Side-Chain Replacements in a Nanobody Against a Bacterial ABC Transporter

Target, a bacterial ABC transporter or one domain of it: MDYQLVLQFRGDSLADYDAMVALEDELRLELGDTAHVDGHDVGSGETNIFIITADPVRTFRQSKVVLERERCLGAVTAAYRRVDGEDYFAIWPGGSAKGFKIA

Starting nanobody: EVQLVESGGGTVQPGGSLRLSCEVSGTGFNIIAMGWDRQAPGKQRELVATILEFDDTNYADSVKGRFAISRDKDKNTVYLEMNNLKPEDTAVYYCDVFIQDLVTDRSFDSWGQGTQVTVSS

Predicted complex (target, then binder):
Amino acid sequence: MDYQLVLQFRGDSLADYDAMVALEDELRLELGDTAHVDGHDVGSGETNIFIITADPVRTFRQSKVVLERERCLGAVTAAYRRVDGEDYFAIWPGGSAKGFKIA
Amino acid sequence: EVQLVESGGGTVQPGGSLRLSCEVSGTGFNIIAMGWDRQAPGKQRELVATILEFDDTNYADSVKGRFAISRDKDKNTVYLEMNNLKPEDTAVYYCDVFIQDLVTDRSFDSWGQGTQVTVSS
Repeated sequence: MDYQLVLQFRGDSLADYDAMVALEDELRLELGDTAHVDGHDVGSGETNIFIITADPVRTFRQSKVVLERERCLGAVTAAYRRVDGEDYFAIWPGGSAKGFKIA
Repeated sequence: EVQLVESGGGTVQPGGSLRLSCEVSGTGFNIIAMGWDRQAPGKQRELVATILEFDDTNYADSVKGRFAISRDKDKNTVYLEMNNLKPEDTAVYYCDVFIQDLVTDRSFDSWGQGTQVTVSS
């Protein structure tokens, strides 16, 4: 079963497009063959990086290493959904008390 | 207030089998994922196996076909069945969990103290 993992950043937490691309490249290096960095979406006060993976929690824990190193873990919200589903399950910094959505 | 209790380690000959168990105790949490890592002397800790809430499983290539992860949701317990053990499987095995604290609404990793598995000829 494949999942979409979303790393969602506040609009003020990534400096510019080049910083986002650099972060994606670091994620590709860290994740290797275990997950596919599928692209990004910028707008409405947020940036979303999309990752396709068979194990979204493991993929997030691997991504945490990069996010900590780049000092942006404190700015991220992470959630995942089945690729054939619509419901997001937030996993970081906490659960879906308010529900996770992409603007 | 989350405690992990690992058991089932020991010494076996090559080709032998062991079953590891890890019980997650405490209240006020949901378990998002469970798994096993291992660390051999002088090496980095590596992921061995994981199991998600929907029972999807993943394995390191080095253990595929030999190890099986499972869980008992009623007991908050994860198991690792290890078969056809090899000397290179010798390591300290750590139970790990990814947990959501229901009071603070914060997620975190938690790790057991580890259990030694030794495969010697």

Residues were numbered sequentially along each chain, without an antibody numbering scheme. The site on the target comprised a helix bearing P56, V57, R58, R61 and K64, strands bearing Y3, Y80, R82 and F89 through W92, and loops around D55 and P93 through S96. All structures were modelled, and each change in binding was judged from a prediction model's assessment of the interface, with nothing measured. Each variant was built from and compared with the parent sequence, the best design up to that point.

The first variant combined F54M in CDR2 with F98I and D105Q in CDR3, and predicted affinity decreased sharply. In the parent, F54 had rested on target F89, F98 on target V57, F60, R61 and I91, and D105 on target G94 and G95. The variant could not be placed reliably, and no single replacement could be blamed.

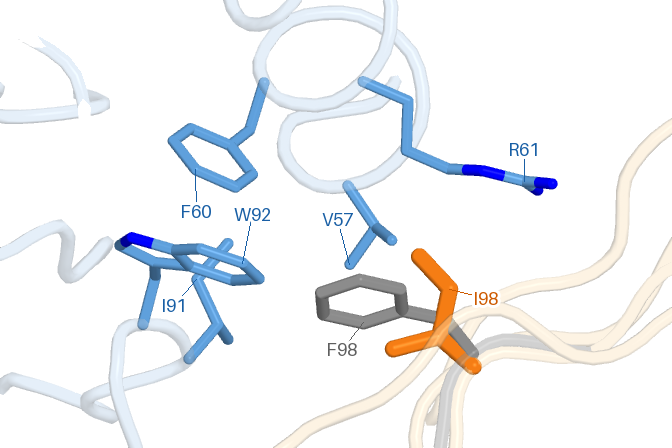
F98I overlaid on the parent's pose near target V57, F60, R61 and I91, with the old side chain gray, the new one orange and the target blue. Throughout, dashed lines are the polar contacts of just the one model drawn; the text follows the consensus of the predictions, so the two can differ.

Pairing D105Q with D109E also caused a large decrease in predicted affinity. Binder D105 had hydrogen-bonded to the backbone of target G95, and binder D109 had formed salt bridges with target R61 and K64. No dependable complex emerged. Both replacements lengthened a side chain, which may have displaced its polar tip.

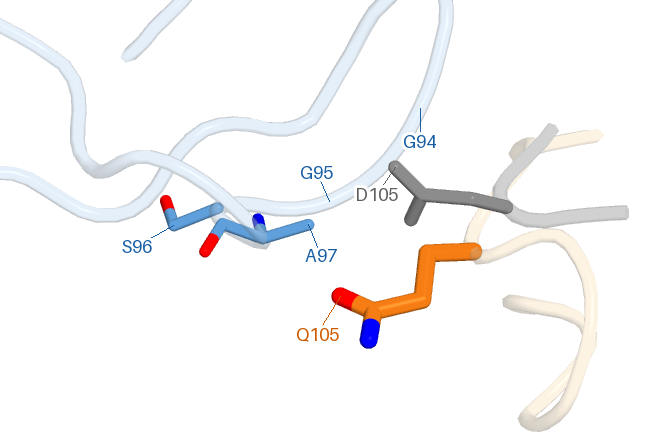
D105Q overlaid on the parent's pose beside target G94, G95 and S96.

With D56V alone, in CDR2, predicted affinity decreased steeply. The aspartate had hydrogen-bonded to target Y3, which a valine side chain cannot do. Although the variant's pose was uncertain, the result suggested that this polar contact mattered.

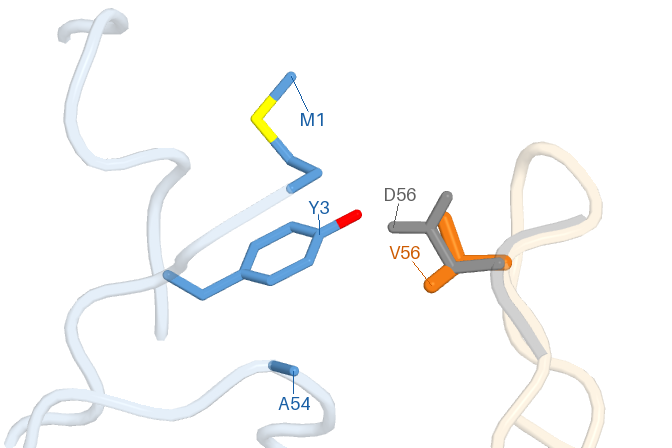
D56V overlaid on the parent's pose near target M1, Y3 and A54.

The combination of G28T, in CDR1, and F54M increased predicted affinity. Binder position 28 made no lasting contact in either form. M54 kept the packing on target F89 and added target Y80, perhaps because a flexible methionine fitted between the rings. Binder D56 gained packing on target Y3, while binder D109 lost its salt bridge to target K64. The effects of the two replacements could not be separated, and both entered the parent sequence.

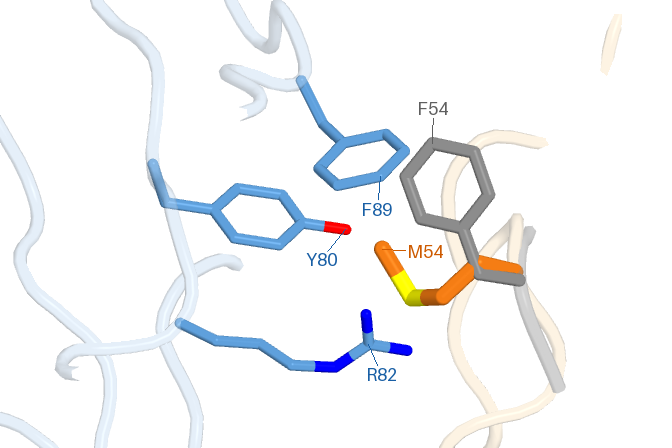
F54M among target Y80, R82 and F89, with the old binder overlaid on the new pose.

S107P, in CDR3, decreased predicted affinity. The serine had hydrogen-bonded to the backbone of target I91 and made a backbone-to-backbone bond with target P93. Proline packed against target W92, P93 and G94 but made neither bond, and binder M54 lost touch with target Y80. Having no hydroxyl or backbone NH, proline was probably ill suited to this exposed stretch of target backbone.

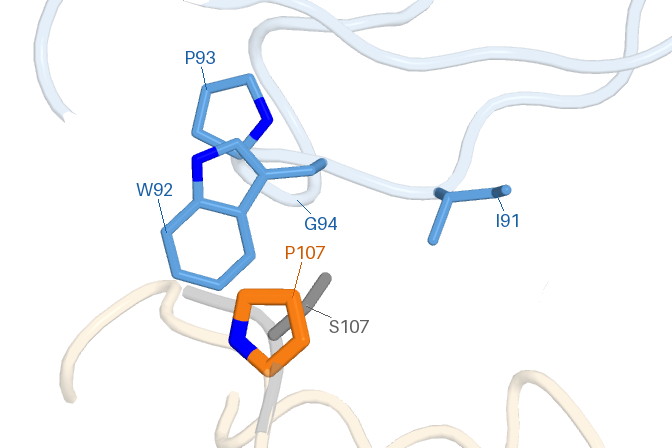
S107P beside target I91, W92, P93 and G94.

When D96G and V97M were introduced in CDR3, predicted affinity decreased greatly. Binder D96 had formed a salt bridge with target R61, which V97 had only grazed. Loss of the charge was a plausible cause, but the replacements came together and gave no trustworthy pose.

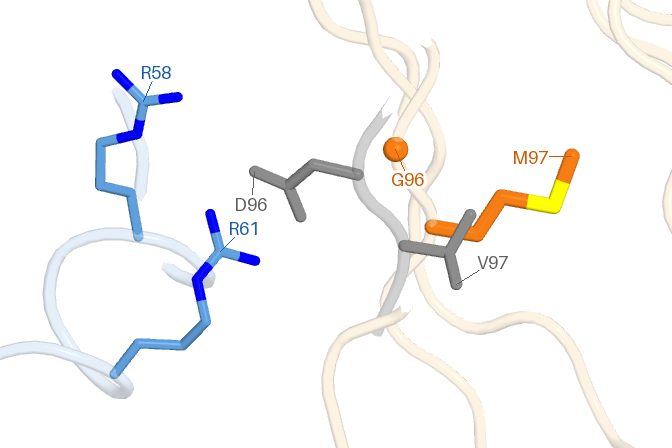
D96G and V97M near target R58 and R61.

A variant carrying D56Y, D105H and R106V showed a large decrease in predicted affinity. Y56 packed on target Y3 and R82 but lacked the aspartate's hydrogen bond to the former and salt bridge to the latter. H105, where aspartate had made only light contact in this parent, formed a backbone bond with target G94, while V106 gave up a faint contact with target P93. Binder M54 also lost target Y80, and binder S107 its backbone bond to target P93. The lost polar contacts may have outweighed the gains.

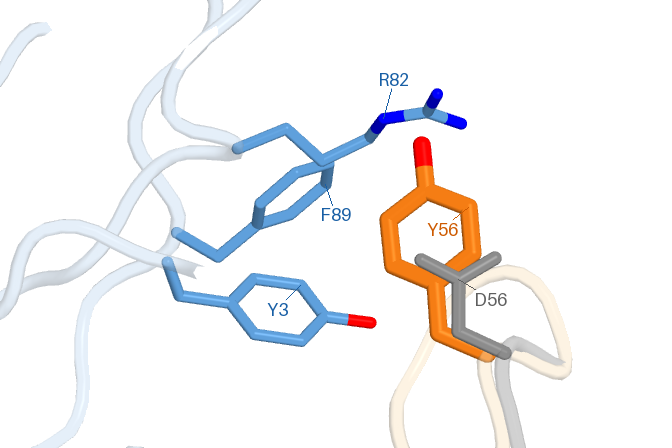
D56Y among target Y3, R82 and F89.

Q100R, in CDR3, increased predicted affinity. The glutamine had packed on target G95, whereas the arginine lay against target G94. So small a shift did not clearly explain the gain. R100 was retained in the parent sequence.

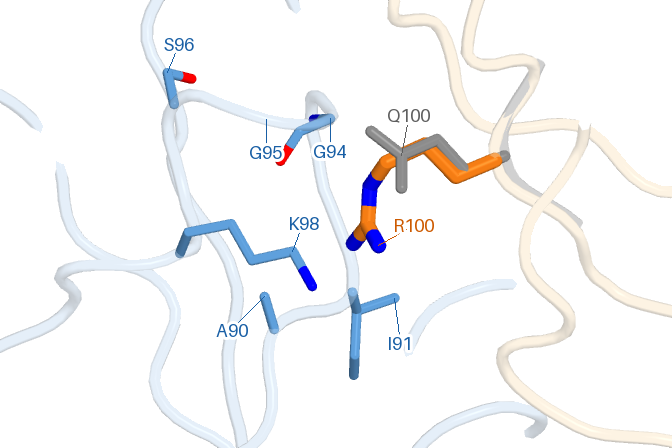
Q100R near target A90, I91, G94 and G95.

Predicted affinity decreased sharply with N58D, in CDR2, and D109R. Binder N58 had merely brushed target A54 and D55, while binder D109 had paired with target R61. No reliable pose was found. Either replacement could have caused repulsion, one by setting an acid near target D55 and the other by setting a base near target R61.

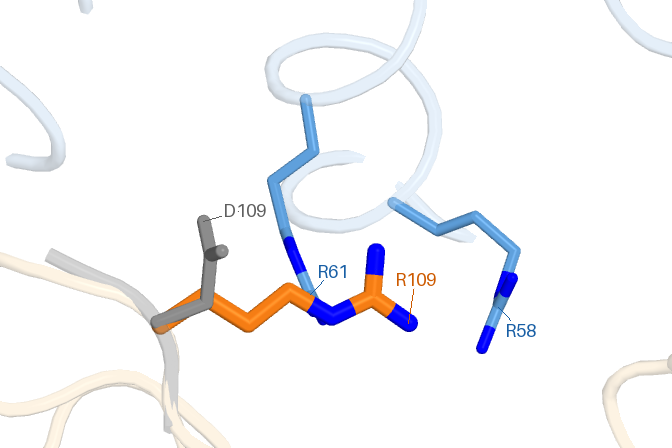
D109R overlaid on the parent's pose near target R58 and R61.

N30V and A33I in CDR1, together with L52I in CDR2, greatly decreased predicted affinity. Binder N30 had lacked a stable contact, A33 had touched target V57, and L52 had nestled among target Y3, P56, V57 and Y80. Extra bulk at 33 or altered branching at 52 may have spoiled the fit, though the model was too uncertain to show this.

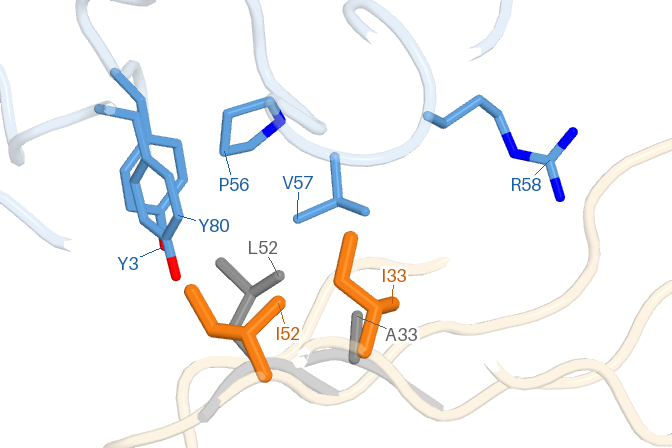
L52I and A33I overlaid on the parent's pose near target Y3, P56, V57 and Y80.

T50Y, in CDR2, combined with R106K gave a decrease in predicted affinity. Like the threonine, Y50 hydrogen-bonded to and packed on target D55, and it also reached target R58. K106 only skimmed target P93 and G94, much as the arginine had skimmed P93. These contacts offered no evident reason for the decrease.

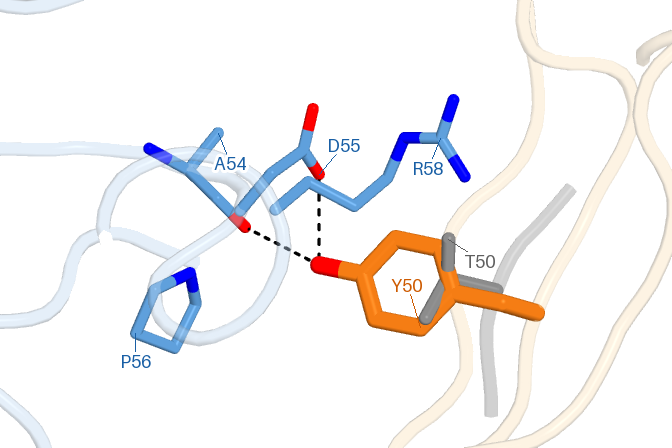
T50Y beside target A54, D55, P56 and R58.

L52D, M54F and D105G together decreased predicted affinity severely and left the pose unresolved. They put a charge in the leucine's largely nonpolar niche, removed the methionine that had spanned target Y80 and F89, and deleted a side chain lying against target G94 and G95. Burying an aspartate is generally costly, but any of the three might have contributed.

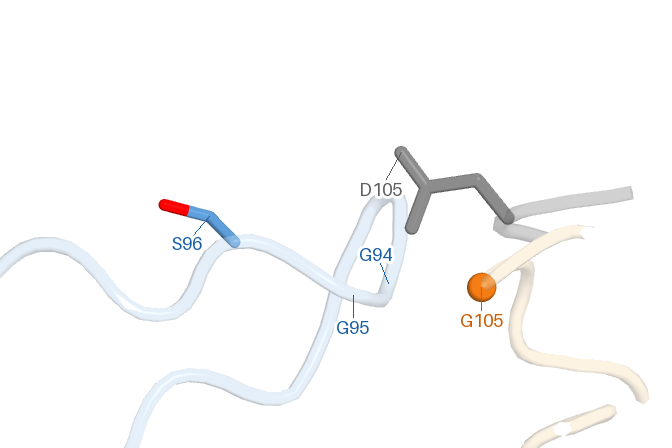
D105G beside target G94, G95 and S96.

The single replacement S107D produced a steep decrease in predicted affinity, with no credible pose. A serine hydroxyl can donate a hydrogen bond to a backbone carbonyl such as that of target I91, whereas a carboxylate cannot. As with proline, the loss of a donor was a likely explanation.

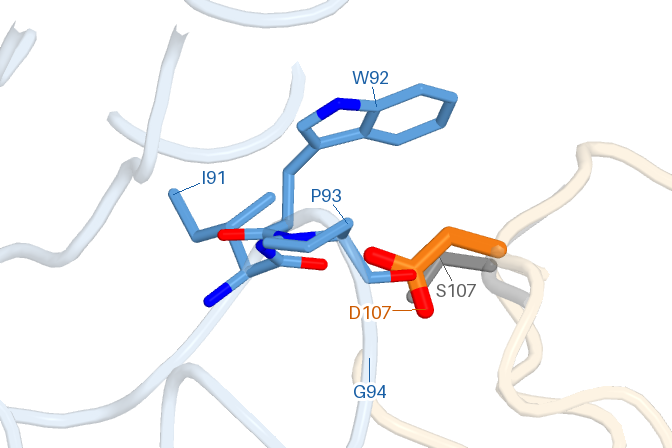
S107D overlaid on the parent's pose beside target I91, W92, P93 and G94.

Predicted affinity also decreased greatly with L52Y. The tyrosine kept the packing on target P56 and V57 and added hydrogen bonds to target D55 and the V57 backbone, but lost target Y3 and Y80. Binder N58 gained contacts with target D55, and binder S107 lost its packing on target W92. The ring was probably too large for the leucine's niche, and the new bonds apparently did not compensate.

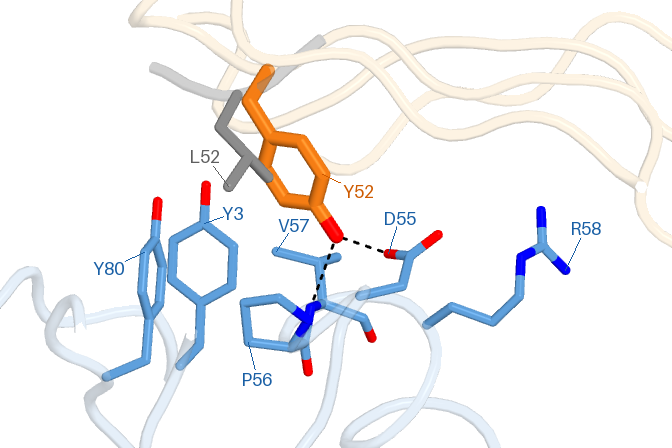
L52Y among target Y3, D55, P56, V57 and Y80.

R106K on its own left predicted affinity essentially unchanged, and the parent sequence was kept. Both basic side chains made only glancing contact with target P93. This pointed to T50Y as the likely source of the earlier decrease when the two were combined.

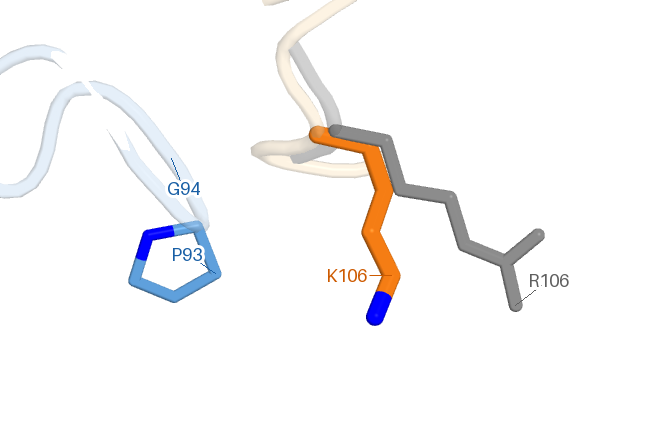
R106K near target P93 and G94.

With M54F, R100Y and S107G, predicted affinity decreased sharply. The replacements removed the methionine from target Y80 and F89, the arginine from target G94, and the serine hydroxyl from beside target I91. No dependable structure resulted. The outcome agreed with a need for serine at 107 but did not isolate it.

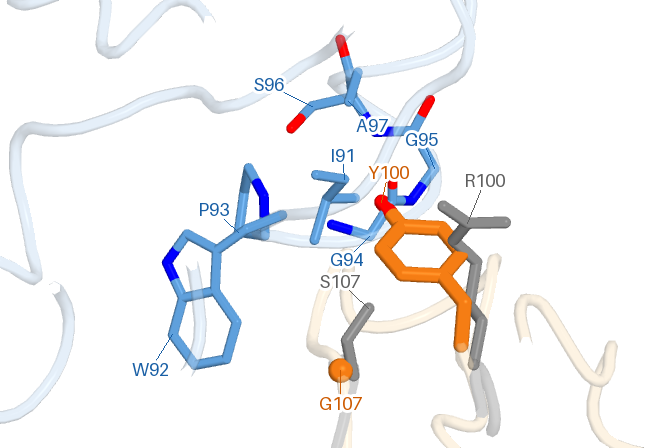
R100Y and S107G overlaid on the parent's pose along target I91 through A97.

The combination of N30R, F98S and R100N increased predicted affinity. R30 hydrogen-bonded to the backbone of target A90, where the asparagine had made no stable contact. S98 exchanged the phenylalanine's packing on target V57, F60, R61, I91 and W92 for a hydrogen bond to R61, and N100 only grazed target G94 and G95. Binder I32 gained contact with target V57, while binder S107 lost its packing on target W92. The new hydrogen bonds may have outweighed the lost packing, although no replacement could be credited alone. All three were kept.

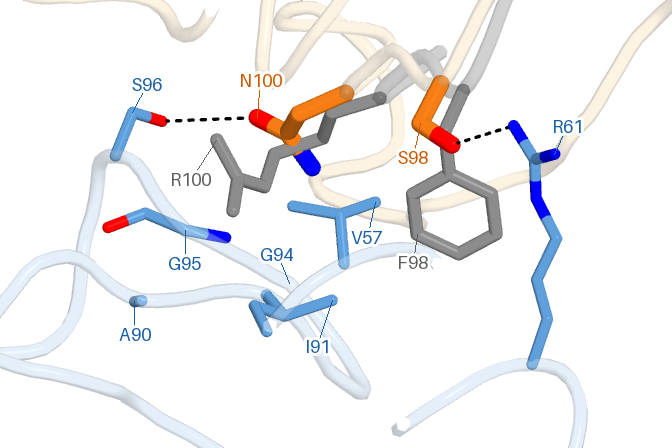
F98S and R100N near target V57, R61, I91, G94 and G95.

This design was the best overall, with a confidently modelled interface and a large increase in predicted affinity over the start. It differed from the starting nanobody by G28T, N30R, F54M, F98S and Q100N.

Final nanobody: EVQLVESGGGTVQPGGSLRLSCEVSGTTFRIIAMGWDRQAPGKQRELVATILEMDDTNYADSVKGRFAISRDKDKNTVYLEMNNLKPEDTAVYYCDVSINDLVTDRSFDSWGQGTQVTVSS

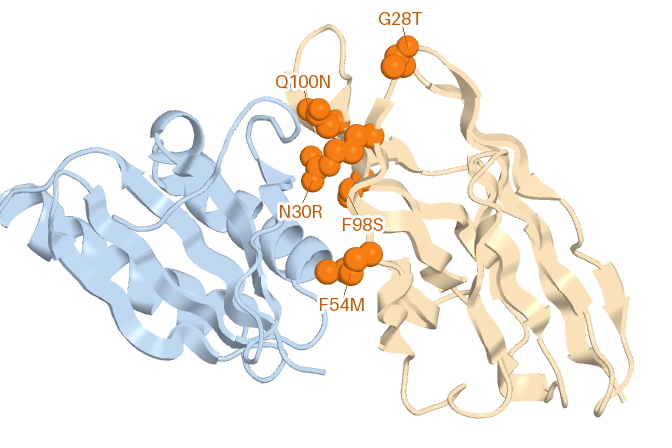
The final complex, with the target pale blue, the binder pale orange and the side chains that differ from the start shown as orange spheres.

The predictions favored acidic residues opposite the target's basic ones: binder D37 and D96 at target R58, D96 and D109 at target R61, D109 at target K64, and D56 at target R82, where it also bonded to target Y3. They favored nonpolar side chains of moderate size on the hydrophobic patch, with binder I32 and A33 on target V57, L52 among target Y3, P56, V57 and Y80, and M54 on target Y80 and F89. The target backbone from A90 to G95 was met by hydrogen bonds from binder R30, D105 and S107, while the small hydroxyl-bearing T50 and S98 engaged target D55 and R61. Position 106 accepted either arginine or lysine, and position 98 did not require an aromatic ring in the final combination.

The clearest replacements to avoid, according to the predictions, were valine at binder position 56, tyrosine at 52, and proline or aspartate at 107. Tyrosine at 50 was probably unfavorable too. Replacing D96, D105 or D109 also accompanied decreases in predicted affinity, although always alongside other changes.